Shaping a nanobody against a rhodanese domain-containing protein

The surface covered by this nanobody spanned helix, strand and loop residues of a rhodanese domain-containing protein from Streptosporangiales. It included a helical stretch bearing a glutamate and two phenylalanines, along with strand isoleucines and a short loop.

Target sequence: MTPGQARAVAEEFFNGVRPLTQALEVVVYGFKDGYVAWGREPGPEDPFTPPDIAGSGCIVIDGATGAIAIRPLLSPETVAAQWPG

Starting nanobody: QVQLQESGGGLVQPGGSLRLSCAASGSISYIFFTGWYRQAPGKQREQVATIFRVGITMYADSVKGRFTISRDNAKNTVYLQMNSLKPEDTAVYYCNALDHKSVFEYSHSWGQGTQVTVSS

Predicted starting complex, target first:
């Protein structure tokens, strides 16, 4: 699975059930076995509005098979280090 | 909750073909992906093929070039075309779907499985 494919999958997972006006910023972190992805509130167009941390979960996408697991929202390095556990 | 029913399994000789079907019914909200998994006796269940709602497909290395996953949205059915079958493909094949309304509201559904036996 390419990074572009992983982004397309993650975008659909987080935003496919959302109105466009409520879309999350999808962040994708690559590691040796796949990708960790999560959604966060978009950075404000107004620089004086602090960013918000959204969501209570992330997904892991297996790069070889496309298998998806839902995991607690931790640092992507921690999630990747625990994979596949 | 989505209910899944597999069909199309059977006994086939090496080199033969089978087509599995996974029909979805029940309370279907938003199927994010449908996947085929298999489990041989004494082994862990392994992913075989996945089709995502966006149309991306993924295959285990052991089946690439031999198996094809496809979807018929009008029938809420996903197919697995299995060609050039080998004895090591012998397993119970399960379909699985992730249905969700939001990032944090989801359910996995599994079928009961269909036996595929490849033997001379």
């Amino acid at each position: 699975m390419t990074p572009g494919q992983a982004r397309a999958v993650a975008e659909e997972f987080f935003n496919g059930v959302r109105p466009l006006t409520q879309a999350l910023e999808v962040v994708v972190y690559g590691f040796k076995d796949g990708y960790v992805a999560w959604g966060r509130e978009p950075g404000p167009e107004d620089p004086f509005t602090p960013p918000d941390i959204a969501g209570s979960g992330c997904i892991v996408i297996d790069g070889a098979t496309g298998a998806i697991a839902i995991r607690p929202l931790l640092s992507p390095e921690t999630v990747a280090a625990q994979w596949p556990g | 909750q989505v209910q899944l029913q597999e069909s199309g399994g059977g006994l086939v000789q090496p080199g033969g073909s089978l087509r599995l079907s996974c029909a979805a019914s029940g309370s279907i909200s938003y199927i994010f992906f449908t996947g085929w998994y298999r489990q041989a006796p004494g082994k862990q269940r392994e992913q075989v093929a996945t089709i995502f709602r966006v149309g991306i497909t993924m295959y285990a290395d052991s089946v690439k070039g031999r198996f094809t996953i496809s979807r018929d949205n009008a029938k809420n059915t996903v197919y697995l075309q299995m060609n050039s079958l080998k004895p090591e493909d012998t397993a119970v094949y399960y379909c699985n779907a992730l249905d969700h309304k939001s990032v944090f509201e989801y359910s996995h559904s599994w079928g009961q499985g269909t036996q595929v036996t490849v033997s001379s």

Every structure and outcome here was computed, and none was measured in a laboratory. Numbering runs sequentially along each chain, without an antibody scheme. Substitutions were always in the binder, and each mutant was compared with the template, the best design so far.

Consider Y30F+V54F, which was predicted to worsen binding greatly. In CDR1, Y30 had hydrogen-bonded to target E12, and V54 in CDR2 had rested against the same glutamate. The mutant could not be placed reliably, so the missing hydroxyl and the added bulk remained only possible causes.

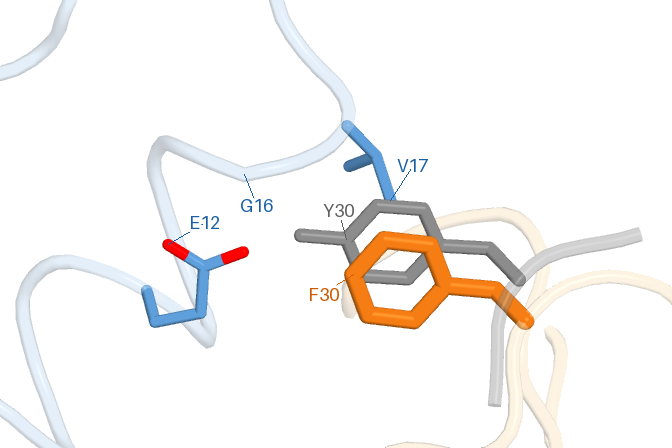
Y30F is shown by target E12, G16 and V17, with the old side chain gray, the new orange and the target blue. Only one of the repeated predictions is pictured each time, with dashes for its possible hydrogen bonds; a bond that most other predictions lack is treated as absent in the text.

When the binder took on I56V+H100L, its predicted engagement was enhanced, and this mutant became the template. V56 in CDR2 kept target Q5 and added V9, while L100 in CDR3 kept target F13 but left V17. Binder V54 also reached target A8 and V9, and binder V103 reached F13, suggesting a closer fit along the helix.

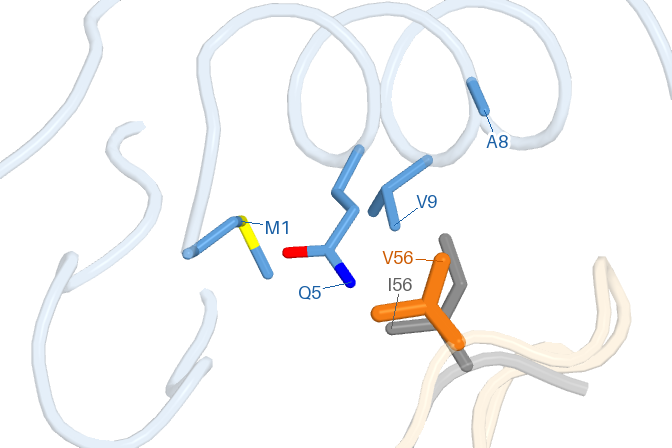
I56V is shown by target Q5, A8 and V9.

Following F32Y+M58T, the modelled complex was less stable. Both new side chains hydrogen-bonded to the target backbone, but position 32 in CDR1 lost its packing with target V9 and I68, and position 58 in CDR2 left target M1 and A64. The polar gains apparently did not repay those losses.

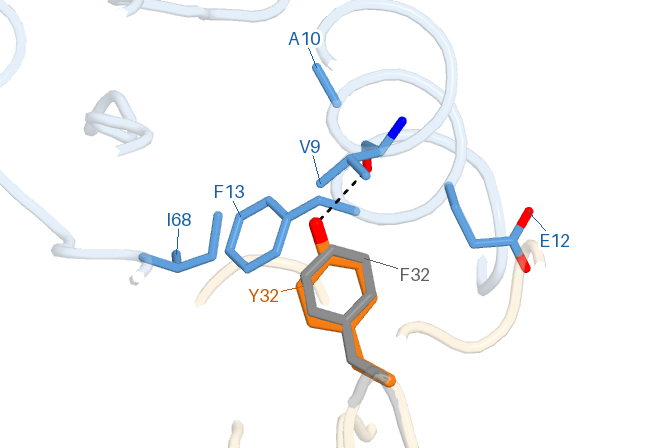
F32Y is shown among target V9, E12, F13 and I68.

For Y30I+F32Y, the predicted call was greatly reduced binding. Y32 kept the phenylalanine's neighbours this time and bonded to the backbone of target V9. I30 retained only target V17, losing G16 and the hydrogen bond to E12, which isoleucine's side chain cannot supply.

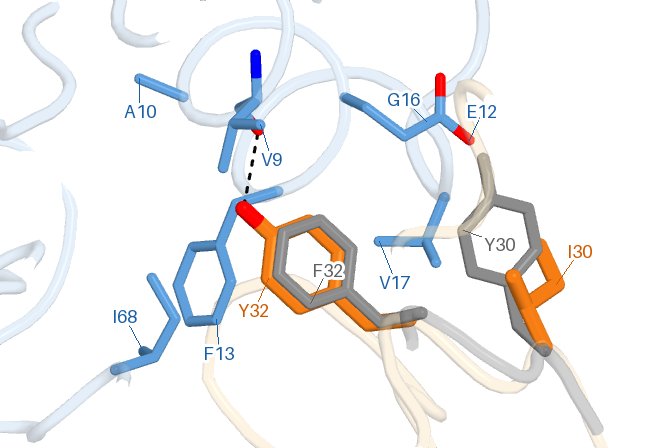
Y30I+F32Y is shown by target V9, E12, F13 and V17.

Introduced into this binder, Y30W+Y106F was a predicted setback. W30 covered the same residues as tyrosine without bonding to target E12, while F106 in CDR3 stayed on target I70. Framework Q47 also lost its bond to the backbone of target T65. The lost bonds may have outweighed new packing by binder F104.

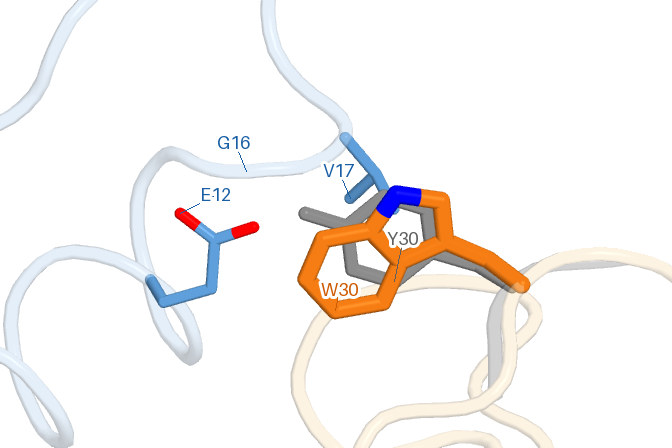
Y30W is shown by target E12, G16 and V17.

Consider F52I+Y59E, which tended to worsen binding in the predictions. F52 in CDR2 had bridged target V9, G66 and I68, whereas the smaller isoleucine reached only V9, a plausible cost. Binder position 59 merely grazed target A64 before and after.

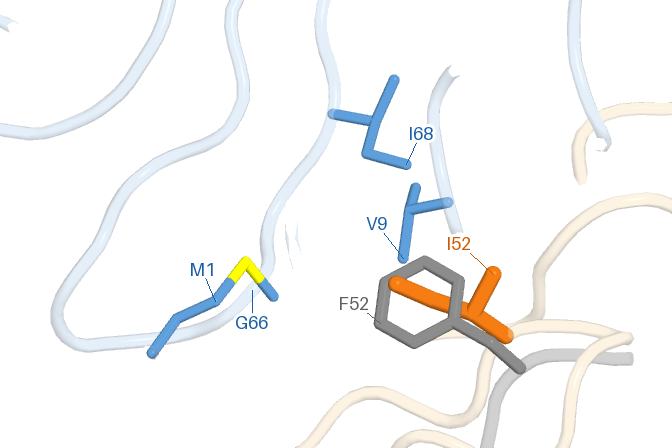
F52I is shown among target M1, V9, G66 and I68.

When the binder took on F33Y+Y106L, its computed engagement was enhanced, and both substitutions entered the template. Y33 in CDR1 only brushed target I68, where phenylalanine had packed, but L106 added target F13 while keeping I70. Binder L98 gained target I68 as binder F52 lost it. Better nonpolar packing by CDR3 may have explained the gain.

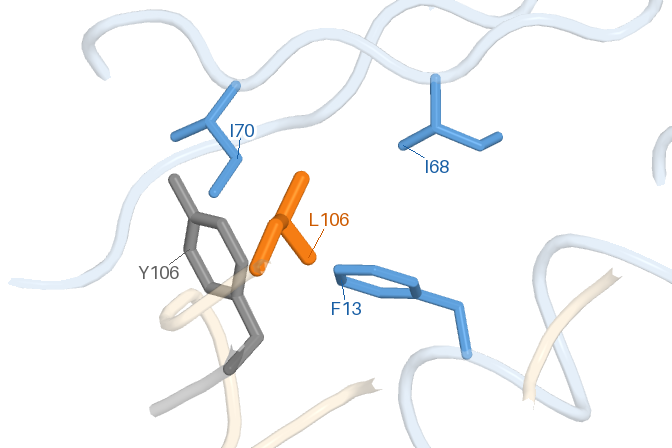
Y106L is shown by target F13, I68 and I70.

Following V54L+L106D, the modelled complex was much less stable. L54 lost target V9, and D106 made no lasting contact where leucine had joined target F13 and I70. A carboxylate is costly to strip of water and probably suited that oily patch poorly.

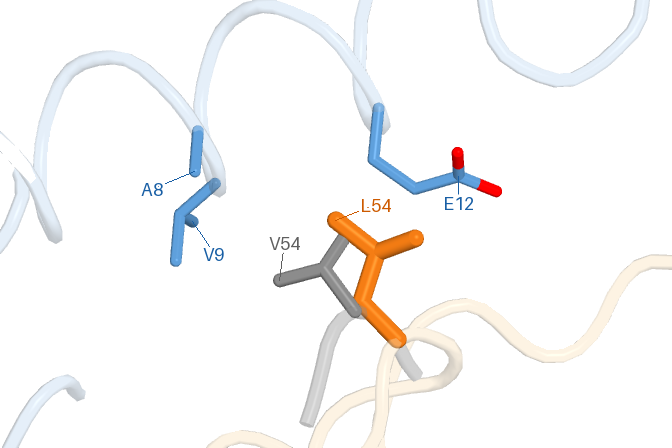
V54L is shown by target A8, V9 and E12.

For Y33L+M58V, the predicted call was enhanced binding, making this the template. Position 33 stayed peripheral, and V58 kept target T65 while giving up M1 and A64. The benefit may have been indirect: binder T50 gained a hydrogen bond to the T65 backbone, and binder F52 recovered target I68.

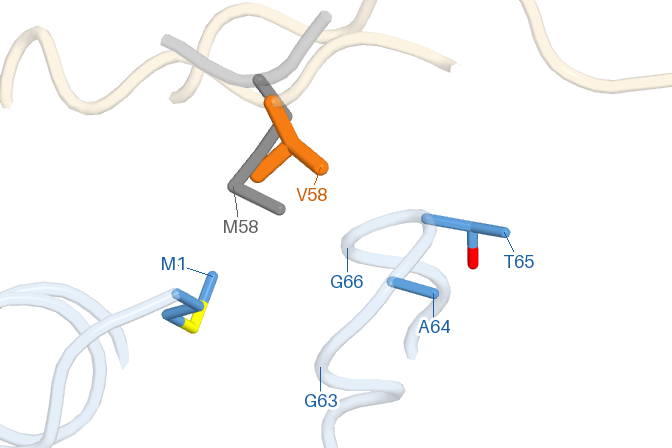
M58V is shown by target M1, A64 and T65.

Introduced together, F32W+R53K was a large predicted setback. W32 added target I59 and a bond to the V9 backbone, but K53 in CDR2 lacked arginine's salt bridge to target E12, despite keeping the charge. Binder T50 lost its backbone bond and L98 its packing, possibly because the larger ring shifted the fit.

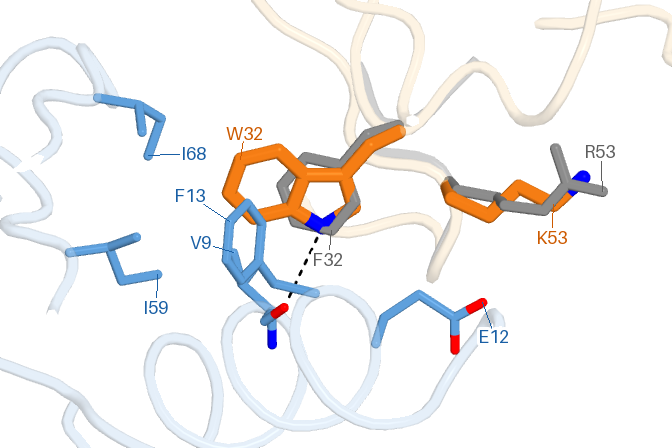
F32W+R53K is shown among target V9, E12, F13, I59 and I68.

Consider R53S+L106Y, which was expected to weaken binding. Short, neutral S53 could not form the salt bridge to target E12, and Y106 held target I70 but lost F13. Either loss could have contributed.

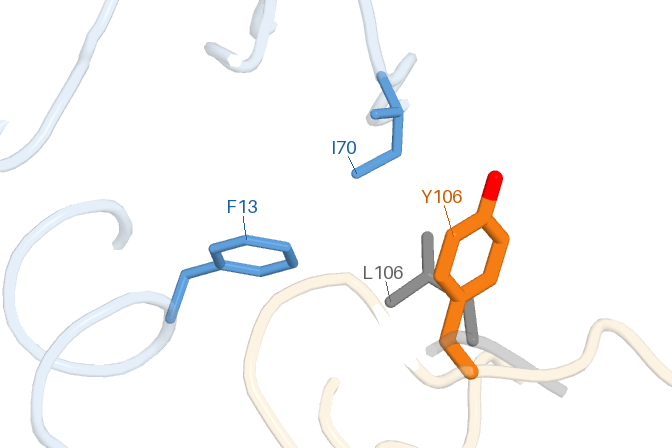
L106Y is shown by target F13 and I70.

When the binder took on F52Y+L106F, its predicted engagement was impaired. Both positions kept their partners, and Y52 added a hydrogen bond to the backbone of target G66. Apart from binder L98 leaving target I68, the contacts offered little explanation.

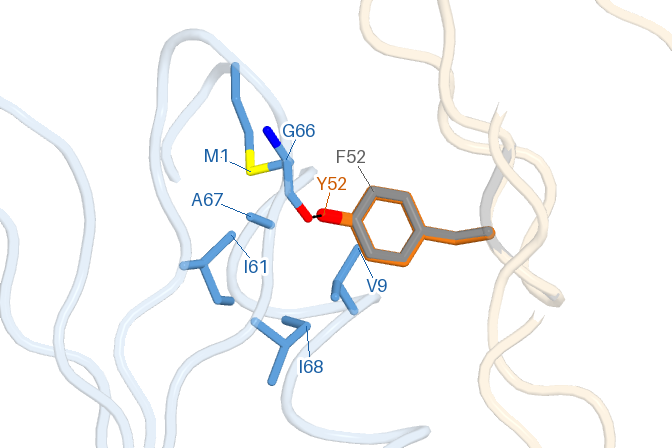
F52Y is shown among target M1, V9, G66 and I68.

Following Y59R+L98I, the computed complex was less stable. R59 still only skimmed target A64, while I98 in CDR3 lost leucine's hold on target I68, perhaps because it branches nearer the backbone. The bond from binder T50 to target T65 also disappeared.

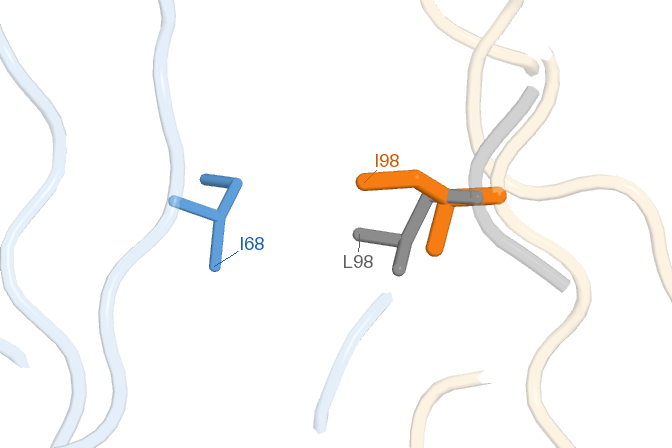
L98I is shown beside target I68.

For V56L+L100I, the predicted call was sharply reduced binding. I100 stayed on target F13, but L56 traded target V9 for M1. Binder V54 lost target A8 and V9, and binder T50 lost its bond, suggesting that CDR2 had been unseated.

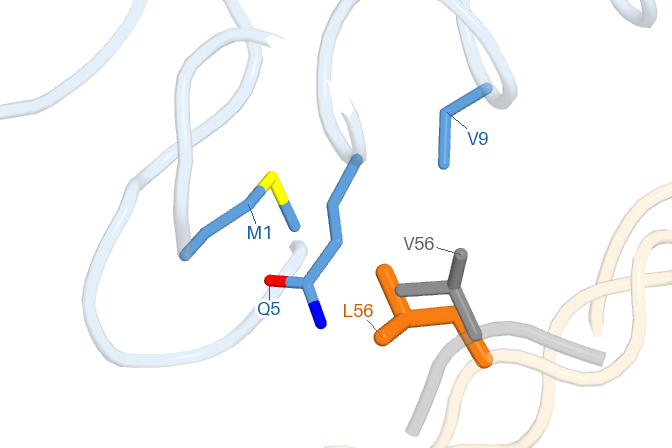
V56L is shown by target M1, Q5 and V9.

Introduced into CDR3, F104M+L106F was about neutral for predicted binding, and the template stayed. Flexible M104 kept target F14, G57, C58 and I70 and added F13 and I59, while F106 added target I68. This patch seemed to accept other hydrophobic shapes without rewarding the extra contacts.

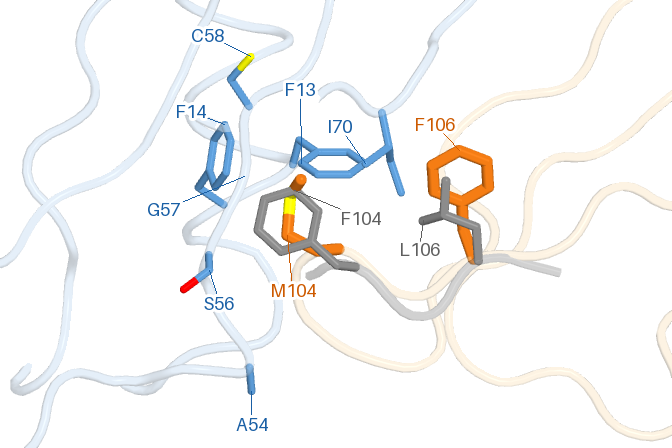
F104M+L106F is shown among target F13, F14, G57, C58 and I70.

Consider F32Y+R53Y, which was predicted to worsen binding severely. Y32 hydrogen-bonded to target E12 but left V9 and I68, and Y53 bonded to E12 through its own backbone. These neutral bonds seemed poor replacements for nonpolar packing and a salt bridge.

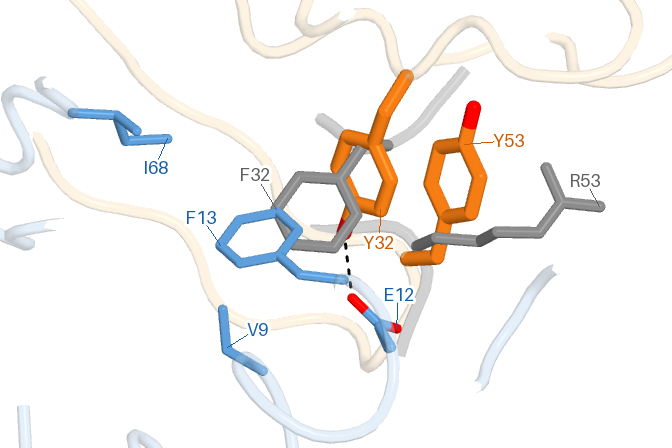
F32Y+R53Y is shown among target V9, E12, F13 and I68.

When the binder took on F52Y+L106K, its modelled engagement was greatly impaired. Y52 again bonded to target G66, while K106 lost target I70, and binder T50, L98 and V103 also lost contacts. Since F52Y+L106F had fared less badly, the deeper fall pointed to lysine, probably through its charge on a nonpolar surface.

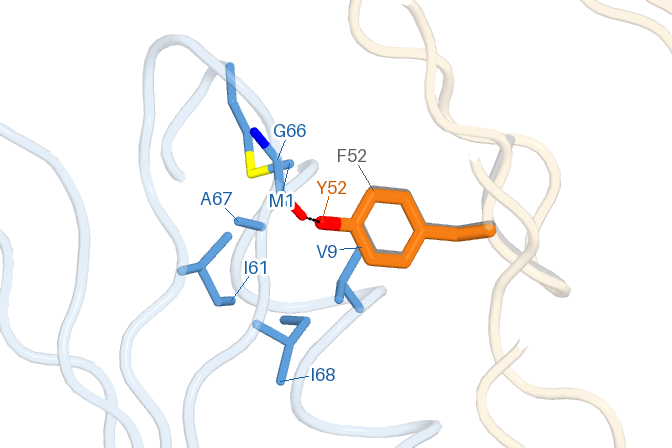
F52Y is shown by target M1, V9, G66 and I68.

Following T50L+F52L, the predicted complex was far less stable. In CDR2, L50 lacked the hydroxyl available for bonding to target T65, and L52 lacked the ring that had spanned target M1, V9, G66 and I68. No dependable binding position emerged, so the new contacts were unknown.

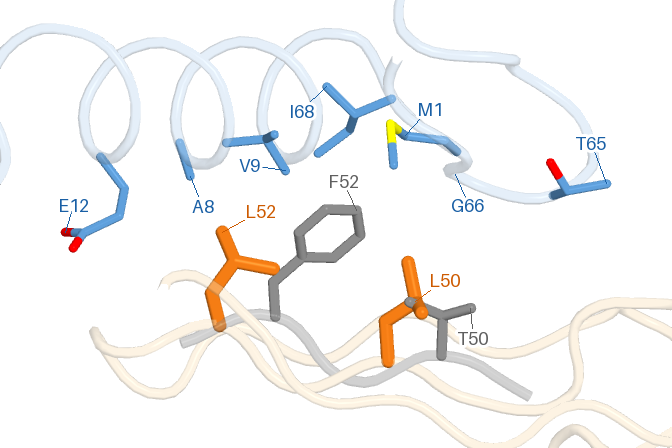
T50L+F52L is shown among target M1, V9, T65, G66 and I68.

The best design overall carried F33L+I56V+M58V+H100L+Y106L relative to the start. It was predicted to bind far better than the starting nanobody, with a confidently modelled interface.

Final sequence: QVQLQESGGGLVQPGGSLRLSCAASGSISYIFLTGWYRQAPGKQREQVATIFRVGVTVYADSVKGRFTISRDNAKNTVYLQMNSLKPEDTAVYYCNALDLKSVFELSHSWGQGTQVTVSS

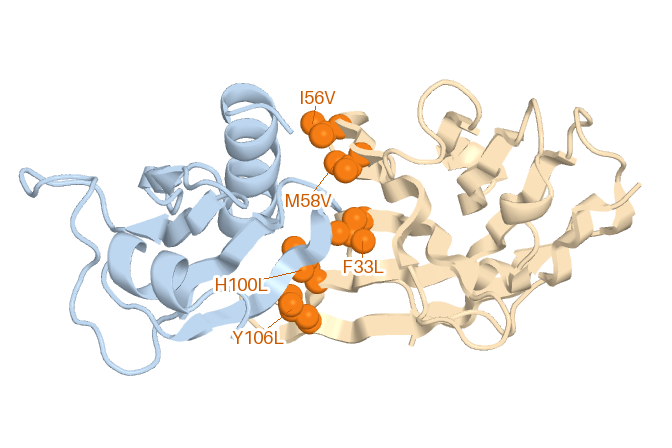
The final complex is shown with the target pale blue, the binder pale orange and the side chains that differ from the start as orange spheres.

Because substitutions came in pairs, preferences at single positions remained inferences. The predictions favored a hydrophobic core with specific polar anchors. Binder F32 and F52 bridged target V9 and I68, while binder Y30 and R53 held target E12 by a hydrogen bond and a salt bridge. Binder Q47 and T50 bonded to the backbone of target T65.

Around these, the predictions favored compact valines at binder positions 54, 56 and 58, and leucines at 98, 100 and 106 against target I68, F13 and I70. Position 104 suited phenylalanine, or methionine alongside F106. They disfavored mutants with charge at 106, larger or more polar rings at 32, replacements for F52, leucine at 54 or 56, or loss of either anchor on target E12. An added hydrogen bond or contact was no guarantee of better predicted binding.